The binder covers a largely helical face of the GST N-terminal domain-containing protein from Oikopleura dioica, a surface that mixes greasy side chains with charged ones. The binder is an 86-residue minibinder of three helices. No assay stands behind this account: the structures are computed, and so is every effect on binding.

Target sequence: MSRSKLLLYGSASSSAARRVRAVLIYKNIEFEEIMIDIAKGDAKYKALVNPMGMVPAVKFPQSDSVLFESLPIMELINELYREKPILPKDPYELARCRQITEIVNSGMFQKPSIFKV

Starting binder sequence: SEEEKARLRKQIAQLKQLKAETKEFFDKLDKRPPDAWIGLLHFNGYIIKGDAPDEEILAFAAELKKKVYGILDDAIAELERRLAAQ

Modelled complex:
């Protein structure tokens, strides 16, 4: 009958979980947040939800499976909930956004070996 | 060796081109309403609340630009130091 709400498995101290939460709020998406104590670990969470034991993870109402890693989660939210888009529609601009994110998040440009000496 | 110098010069040129293309894209975003920055900011660890004023969004955009330029400039400077040491 009623659809289940989106479930966000998160933590107050996780910046990655905060990014997902902020996107959900920005898009005015109803969700429930289940707090996971990642510092102590959570065997039930690892066994039933995310074998890596990390947050964020999201259970989308349109799927039986759970998705983890904040960037794929935010991209899928943007595709499934089309109002207030957070990424450019132009594929070349979208690629540029991903490239910039790799520059910042991967550390690849800070590693001397990537440039062969 | 002259082969290593040529390789370093090419890498430096490629990074400078990347920086220029990145600046061009940031300039395009700056010509749009500030909410055009929202996704890129979130992807890069800047958290924007749903009711954030334009001023706050643009301040975070400036921080992101500075971070990206800093990373690229540091990489360029390191390669330039290696070239000079040849």
């Amino acid at each position: 009958m009623s659809r289940s709400k989106l479930l966000l498995y998160g933590s107050a101290s996780s910046s990655a979980a905060r990014r997902v939460r902020a996107v959900l709020i920005y898009k005015n998406i109803e969700f429930e947040e289940i707090m996971i104590d990642i510092a102590k670990g959570d065997a039930k969470y690892k066994a039933l939800v995310n074998p890596m034991g990390m947050v964020p993870a999201v259970k989308f109402p349109q799927s039986d499976s759970v998705l983890f890693e904040s960037l794929p989660i935010m991209e899928l939210i943007n595709e499934l909930y089309r109002e207030k888009p957070i990424l450019p529609k132009d594929p070349y601009e979208l690629a540029r956004c991903r490239q910039i994110t790799e520059i910042v998040n991967s550390g690849m440009f800070q590693k001397p070996s990537i440039f062969k000496v | 060796s002259e082969e290593e110098k040529a390789r370093l010069r090419k890498q430096i040129a490629q990074l400078k081109q990347l920086k220029a293309e990145t600046k061009e894209f940031f300039d395009k975003l700056d010509k749009r309403p500030p909410d055009a920055w929202i996704g890129l900011l979130h992807f890069n660890g800047y958290i924007i609340k749903g009711d954030a004023p334009d001023e706050e969004i643009l301040a975070f955009a400036a921080e992101l630009k500075k971070k990206v330029y800093g990373i690229l400039d540091d990489a360029i400077a390191e390669l330039e130091r290696r070239l000079a040491a040849q």

On the target, the covered surface runs from helix residues S15 to Y26, through L71, M74 and E75 and the loop P85 to P88, to the long stretch E93 to Q110, and ends near F115 and V117. Binder helix 1 lays L15 and L18 on target F109, F25 and F26 on target I100, and E21 against target R96 in a salt bridge. R32, in the loop after helix 1, forms a salt bridge with target E93. Binder helix 2 sits centrally: L40 packs on target C97 and I100, F43 fills a pocket lined by target L71, M74, E75 and L87, and N44 H-bonds to target T101. Binder helix 3 adds I71, L72, A75 and L79 against target I103, F109, Q110 and F115. This starting design is the first parent.

Mutant 1: G45S

The swap G45S puts a small polar side chain in the loop after binder helix 2, and predicted binding is unchanged. In the parent, G45 only grazes target R19. S45 forms an H-bond to R19, and binder E4 also comes to pack on target V117. The extra polar contact appears to add little, perhaps because R19 is also at home in water. The parent is kept.

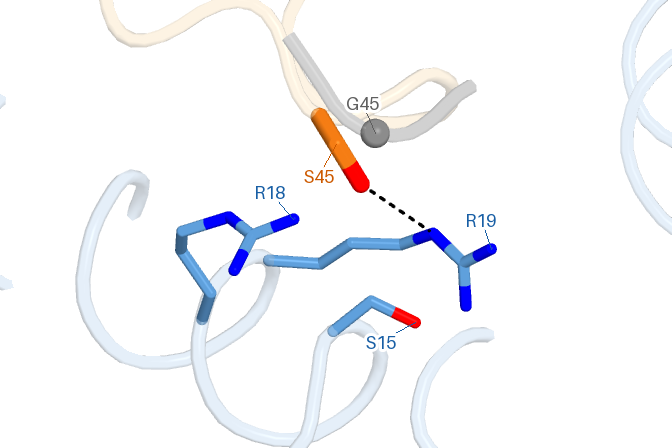
G45S in close-up, with the old side chain gray, the new one orange and target residues S15, R18 and R19 blue. Dashes in these pictures mark polar contacts in a single prediction; the description keeps to bonds found in a majority of the models.

Mutant 2: R32F

R32F replaces a positive charge with an aromatic ring in the loop between binder helices 1 and 2, and the mutant is less likely to bind, by the model. R32 forms a salt bridge with target E93; F32 finds no lasting partner on the target. Binder I71 gains packing on target F109, which evidently does not compensate. The likely reason is charge: an uncharged ring cannot pair with E93. R32 stays in the parent.

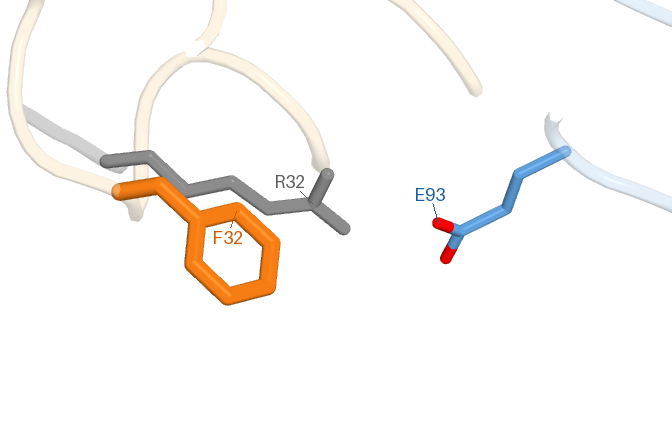
R32F in close-up, with target residue E93.

Mutant 3: A75S

With A75S, a swap in binder helix 3, predicted affinity stays level with the parent's. A75 packs on target F115, whereas S75 turns to target F109, packing there and H-bonding to its backbone. Elsewhere, the backbone of binder F43 loses its H-bond to target N105. One polar contact gained and another lost may roughly cancel. The parent carries on with A75.

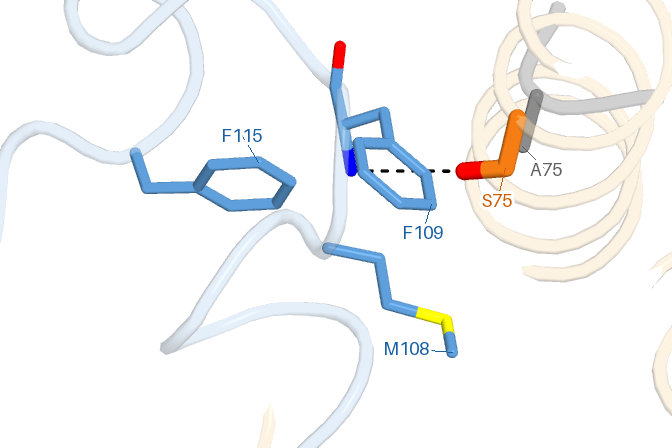
A75S in close-up, with target residues M108, F109 and F115.

Mutant 4: G45I

G45I places a bulky, greasy side chain in the loop after binder helix 2, and is expected to reduce affinity. I45 touches target R19 as lightly as G45 does, so the added bulk earns nothing there. Meanwhile binder H42 lets go of target A22 and V23, and binder F43 no longer packs on target L71. A plausible reading is that the larger side chain fits poorly and disturbs its neighbours. Glycine remains at 45.

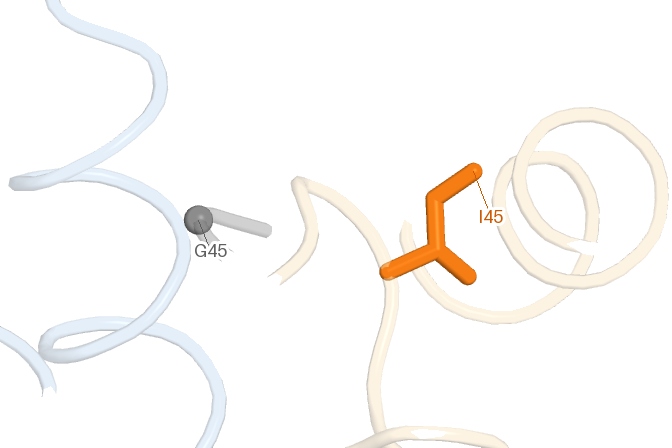
G45I in close-up, with the old binder laid onto the new pose and no target residue close enough to be drawn.

Mutant 5: L72I

The model sees no real difference in binding for L72I, a swap between two greasy side chains of equal size in binder helix 3. L72 packs on target I103 and F109; I72 makes only light contact with both. Binder I71 and A75 each pick up packing on F109, and this may make up for the weaker grip. The parent keeps L72.

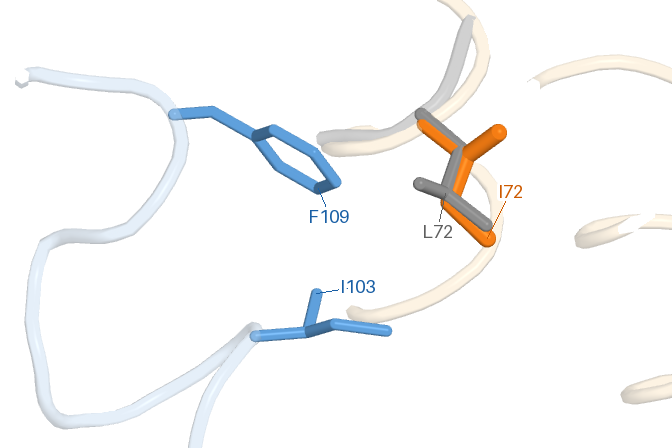
L72I in close-up, with target residues I103 and F109.

Mutant 6: E21D

E21D shortens an acidic side chain in binder helix 1 while keeping its charge, and predicted binding holds steady. E21 forms a salt bridge with target R96, while D21 is left with only a glancing contact. The shorter reach probably explains the lost pairing, and its small cost suggests that this salt bridge carries little of the predicted affinity. The swap is not carried forward.

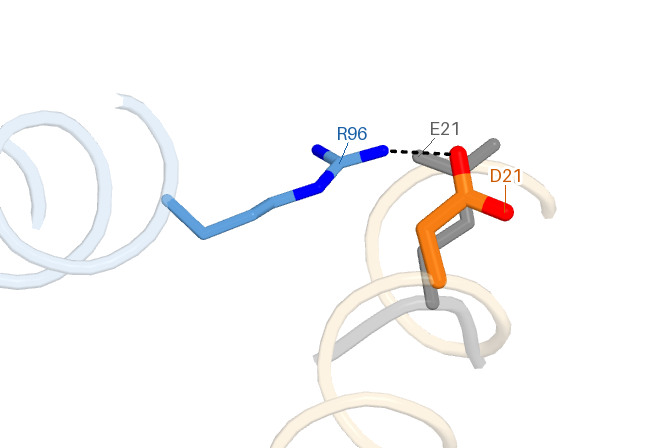
E21D in close-up, with target residue R96.

Mutant 7: R82L

R82L trades charge for grease near the end of binder helix 3, and the mutant is as likely to bind as the parent, by the model. Neither R82 nor L82 settles against any target residue. With no contact made or lost, a neutral result is what one would expect. R82 stays.

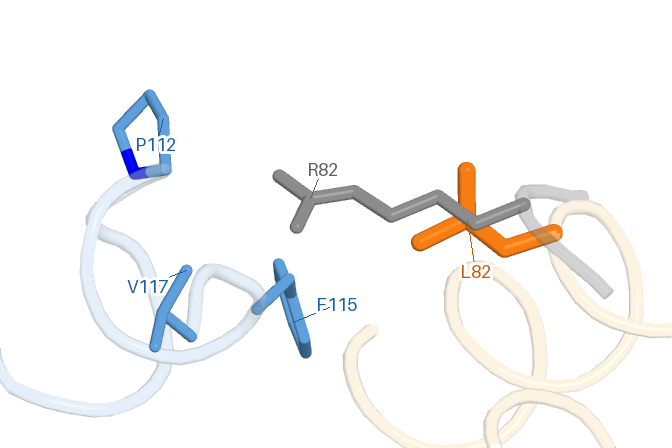
R82L in close-up, with target residues P112, F115 and V117.

Mutant 8: L40F

L40F introduces a larger, aromatic side chain in the middle of binder helix 2, with no predicted change in affinity. F40 packs on target C97 and I100, just as L40 does. Around it, binder F43 gains target I86, I47 gains I25 and I71 gains F109. Against that, the backbone H-bonds from binder G39 to target I86 and from F43 to N105 disappear, as does the packing of H42 on V23. Extra greasy contact and lost H-bonds may offset each other. The parent retains L40.

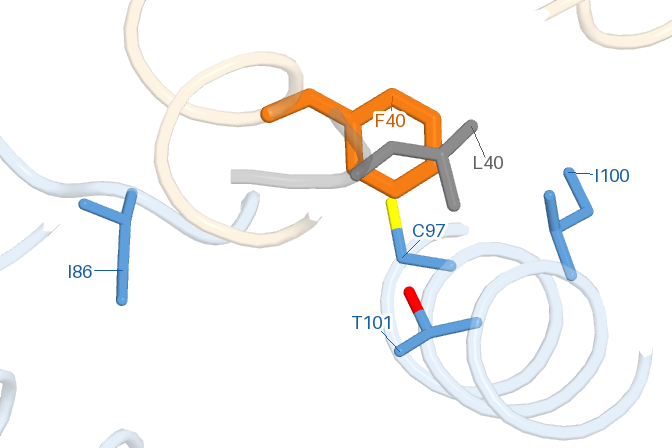
L40F in close-up, with target residues I86, C97, I100 and T101.

Mutant 9: L79A

Cutting a side chain short in binder helix 3, L79A leaves predicted binding unchanged. L79 packs on target F115, and A79 is too small to keep that contact. Binder H42 also loses its packing on target A22. Binder Q11 and A75 still pack on F115, which may be why the loss goes unpunished. The parent goes on with L79.

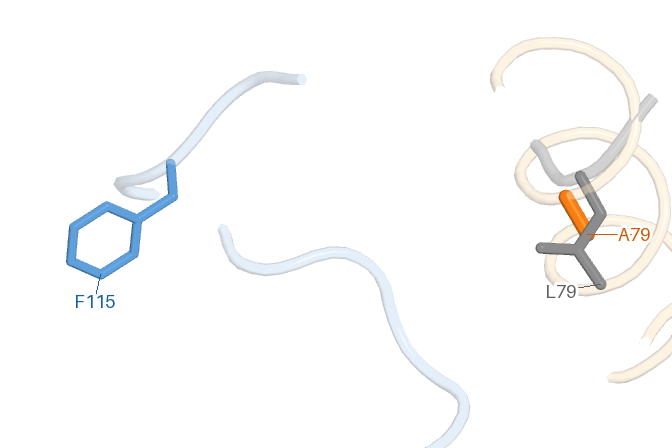
L79A in close-up, with target residue F115.

Mutant 10: R7Q

R7Q removes a positive charge near the start of binder helix 1, and the model rates the mutant on a par with the parent. R7 merely brushes target K116, and Q7 has no steady contact. Some packing goes too, of binder L18 on target F109 and of L72 on I103, along with the backbone H-bond from F43 to N105. The contacts alone would suggest some cost, so they do not fully explain the neutral outcome. R7 is retained.

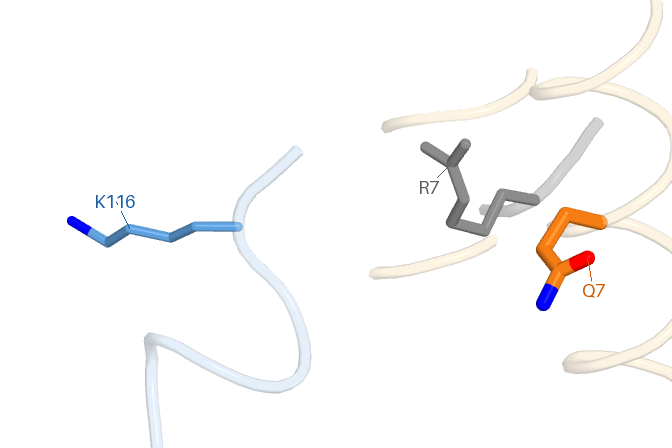
R7Q in close-up, with target residue K116.

Mutant 11: R82Y

R82Y sets an aromatic ring near the end of binder helix 3, and no shift in affinity is expected. Y82, like R82, has no steady contact with the target. The ring seems to have nothing within reach to stack against, so its size and greasiness go unused. The parent is unaltered.

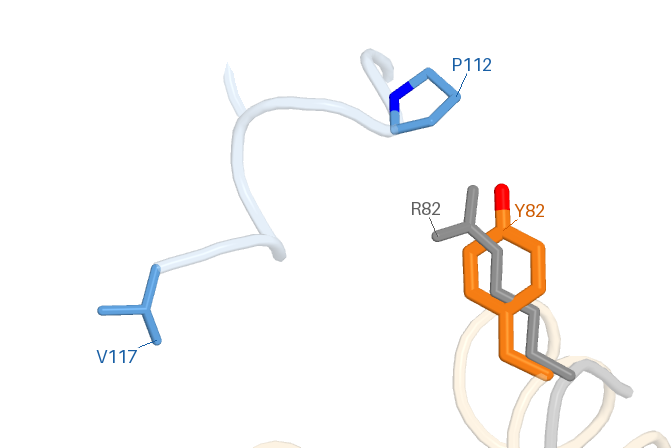
R82Y in close-up, with target residues P112 and V117.

Mutant 12: L72Q

L72Q puts a polar side chain where binder helix 3 meets target I103 and F109, and predicted binding is again unchanged. Q72 leaves both residues and packs on target M108 instead. Binder A75 gains packing on F109, while the backbone of F43 loses its H-bond to N105. The new contacts may stand in for the old ones, as they seem to with isoleucine here. L72 remains in the parent.

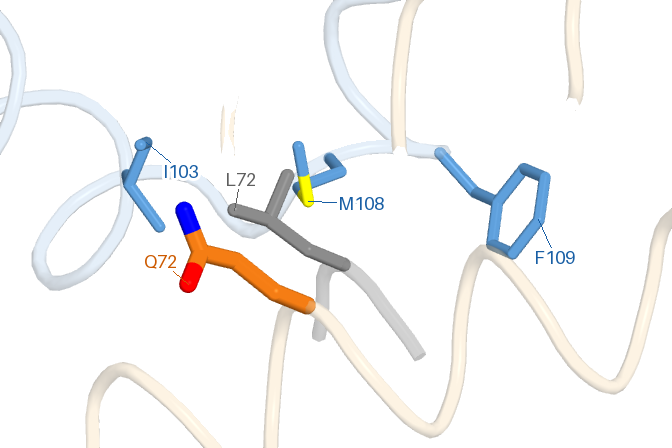
L72Q in close-up, with target residues I103, M108 and F109.

Mutant 13: R82K

R82K keeps the positive charge near the end of binder helix 3, and the mutant matches the parent in predicted affinity. K82 has no steady target contact, and neither does R82. Leucine, tyrosine and lysine all give the same answer here, which fits a side chain that lies at the margin of the interface. R82 is left in place.

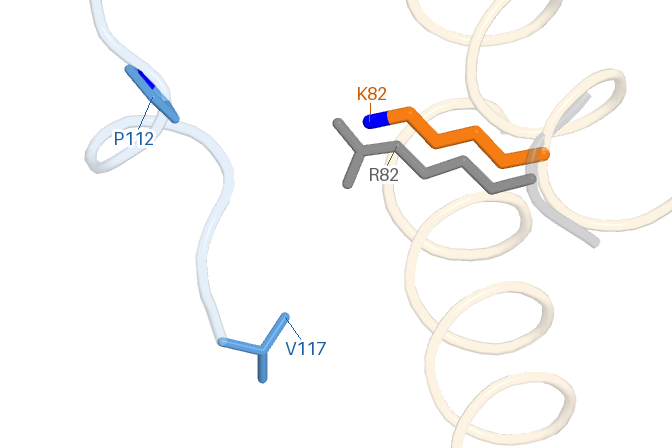
R82K in close-up, with target residues P112 and V117.

Mutant 14: G50S

G50S gives a side chain to a bare position in the loop between binder helices 2 and 3, and is expected to enhance affinity. G50 only skims target Y26, whereas S50 packs on both I25 and Y26. Binder H42 exchanges target A22 for M74. The gain plausibly comes from a side chain small enough to fill space that glycine leaves open. The swap is carried forward, and the G50S binder becomes the parent.

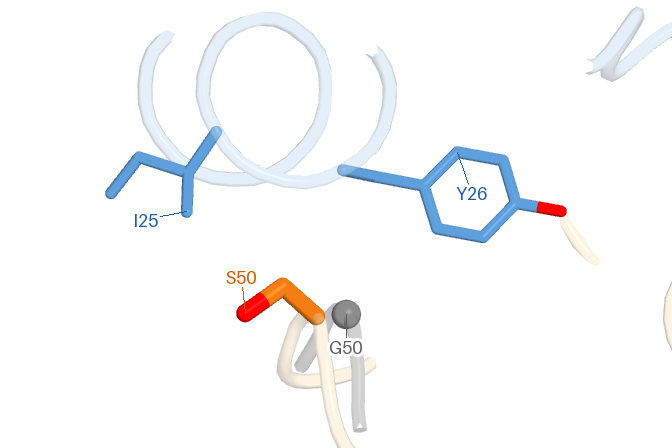
G50S in close-up, with target residues I25 and Y26.

Mutant 15: G45S

G45S returns, now beside S50, and this time predicted binding is reduced. S45 again forms an H-bond to target R19. Binder H42 gains packing on target A22 and Y26, and I47 gains A22, but the backbone H-bond from H42 to R19 is lost, together with packing of H42 on M74 and of N44 on T101. The new H-bond to R19 probably fails to repay those losses. The parent keeps G45.

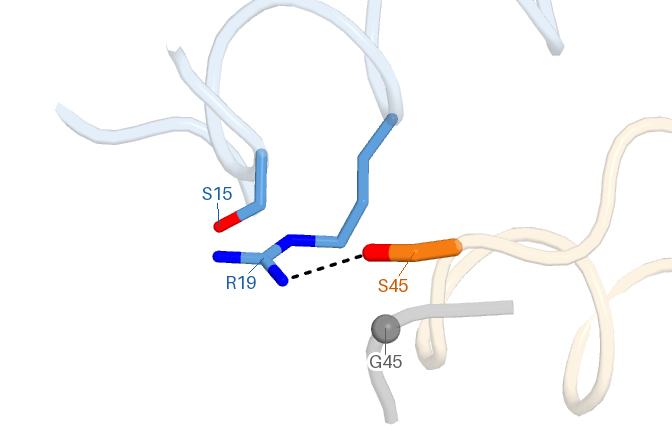
G45S in close-up on the G50S parent, with target residues S15 and R19.

Mutant 16: R7Q

Tried on the new parent, R7Q leaves the predicted affinity where it was. R7 now packs on target V117, and Q7 gives that contact up without finding another. As in the starting design, the arginine near the start of binder helix 1 seems to lie at the edge of the interface, where its loss matters little. R7 stays.

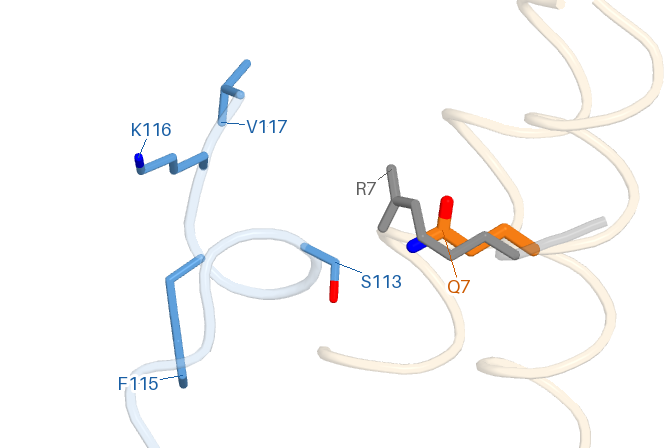
R7Q in close-up on the G50S parent, with target residues S113, F115, K116 and V117.

Mutant 17: F43M

F43M replaces an aromatic ring with a slimmer, flexible greasy side chain in binder helix 2, and the mutant is more likely to bind, by the model. F43 packs on target L71, M74, E75, L87 and T101. M43 packs on C97, R98 and T101 instead, and its backbone keeps the H-bond to N105. Nearby, binder D35 comes to pack on target Y26, H42 forms an H-bond to R19 and S50 reaches A22, although H42 loses V23. Methionine itself touches fewer residues, so the benefit may lie in the room it leaves for its neighbours to settle. The swap joins G50S in the parent.

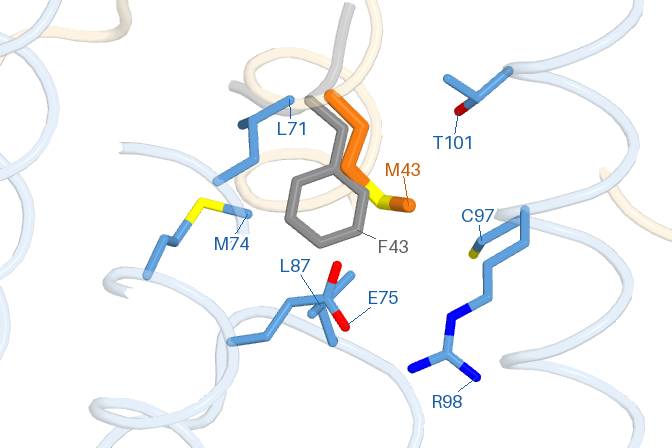
F43M in close-up, with target residues L71, M74, E75, L87, C97, R98 and T101.

Mutant 18: D35L

D35L exchanges an acidic side chain for a greasy one in binder helix 2, and predicted binding drops sharply. D35 both packs on target Y26 and H-bonds to it; L35 keeps only the packing. Binder H42 also loses its H-bond to target R19, and S50 its packing on A22, while H42 gains V23 and M43 gains L71. Leucine's side chain cannot form an H-bond, which probably accounts for part of the damage. D35 is kept.

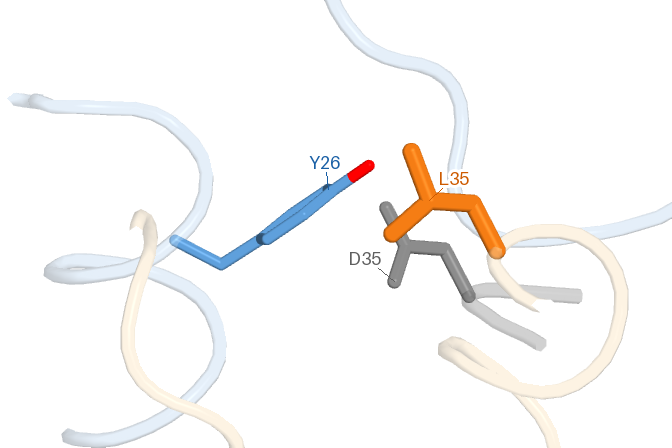
D35L in close-up, with target residue Y26.

Mutant 19: L40F

L40F is tried again, now with S50 and M43 in place, and is expected to reduce affinity severely. F40 still packs on target C97 and I100, so the fault does not show at the position itself. Instead the whole binder shifts on the target: D35 loses both its H-bond to and its packing on Y26, and I38 leaves I86, while M43 picks up I86 and L87 and H42 picks up Y26. The larger ring may no longer fit the closer arrangement around M43. The parent stands, with L40.

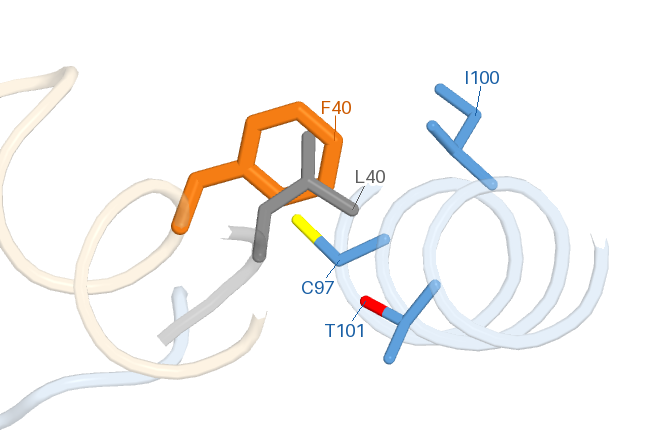
L40F in close-up on the parent with S50 and M43, with target residues C97, I100 and T101.

The best design is therefore the starting binder with G50S and F43M, and its predicted binding is far better than that of the start. Each swap improves on the parent it is made from, though F43M is tested only with S50 present.

Final binder sequence: SEEEKARLRKQIAQLKQLKAETKEFFDKLDKRPPDAWIGLLHMNGYIIKSDAPDEEILAFAAELKKKVYGILDDAIAELERRLAAQ

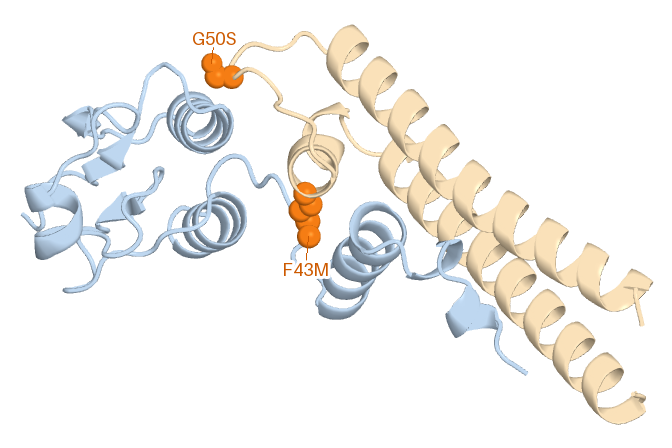
The whole final complex, with the target pale blue, the binder pale orange and the side chains that differ from the start shown as orange spheres.

What this target wants from a binder

The predictions favor a greasy core edged with a few well-placed polar groups. In binder helix 2, position 40 wants leucine against target C97 and I100; phenylalanine is tolerated in the starting design but costs dearly once S50 and M43 are present. Position 43 does better with flexible methionine than with bulky phenylalanine, at least beside S50. Position 35 wants a side chain that can H-bond to target Y26, as aspartate does, and packing alone does not suffice.

In the loops, position 32 wants a positive charge to face target E93, and an aromatic ring is a poor substitute. Position 50 favors a small side chain such as serine against target I25 and Y26. Position 45 is best left as glycine: isoleucine is unfavorable, and serine ranges from neutral to harmful even though it H-bonds to target R19.

Other positions are forgiving. In the starting design, E21 can shorten to aspartate, L72 can become isoleucine or glutamine, A75 can become serine and L79 can become alanine with no predicted cost. R7 and R82 tolerate every swap tried. Binder L15, L18, T22, F25 and F26 cover target F109, I100 and their neighbours in the final model, but they are never varied, so their importance is inferred from contact alone.

What to avoid, on these predictions, is bulk at positions 40 and 45, loss of charge at 32 and loss of H-bonding at 35. A new contact is also no guarantee of a gain, since its neighbours may pay for it.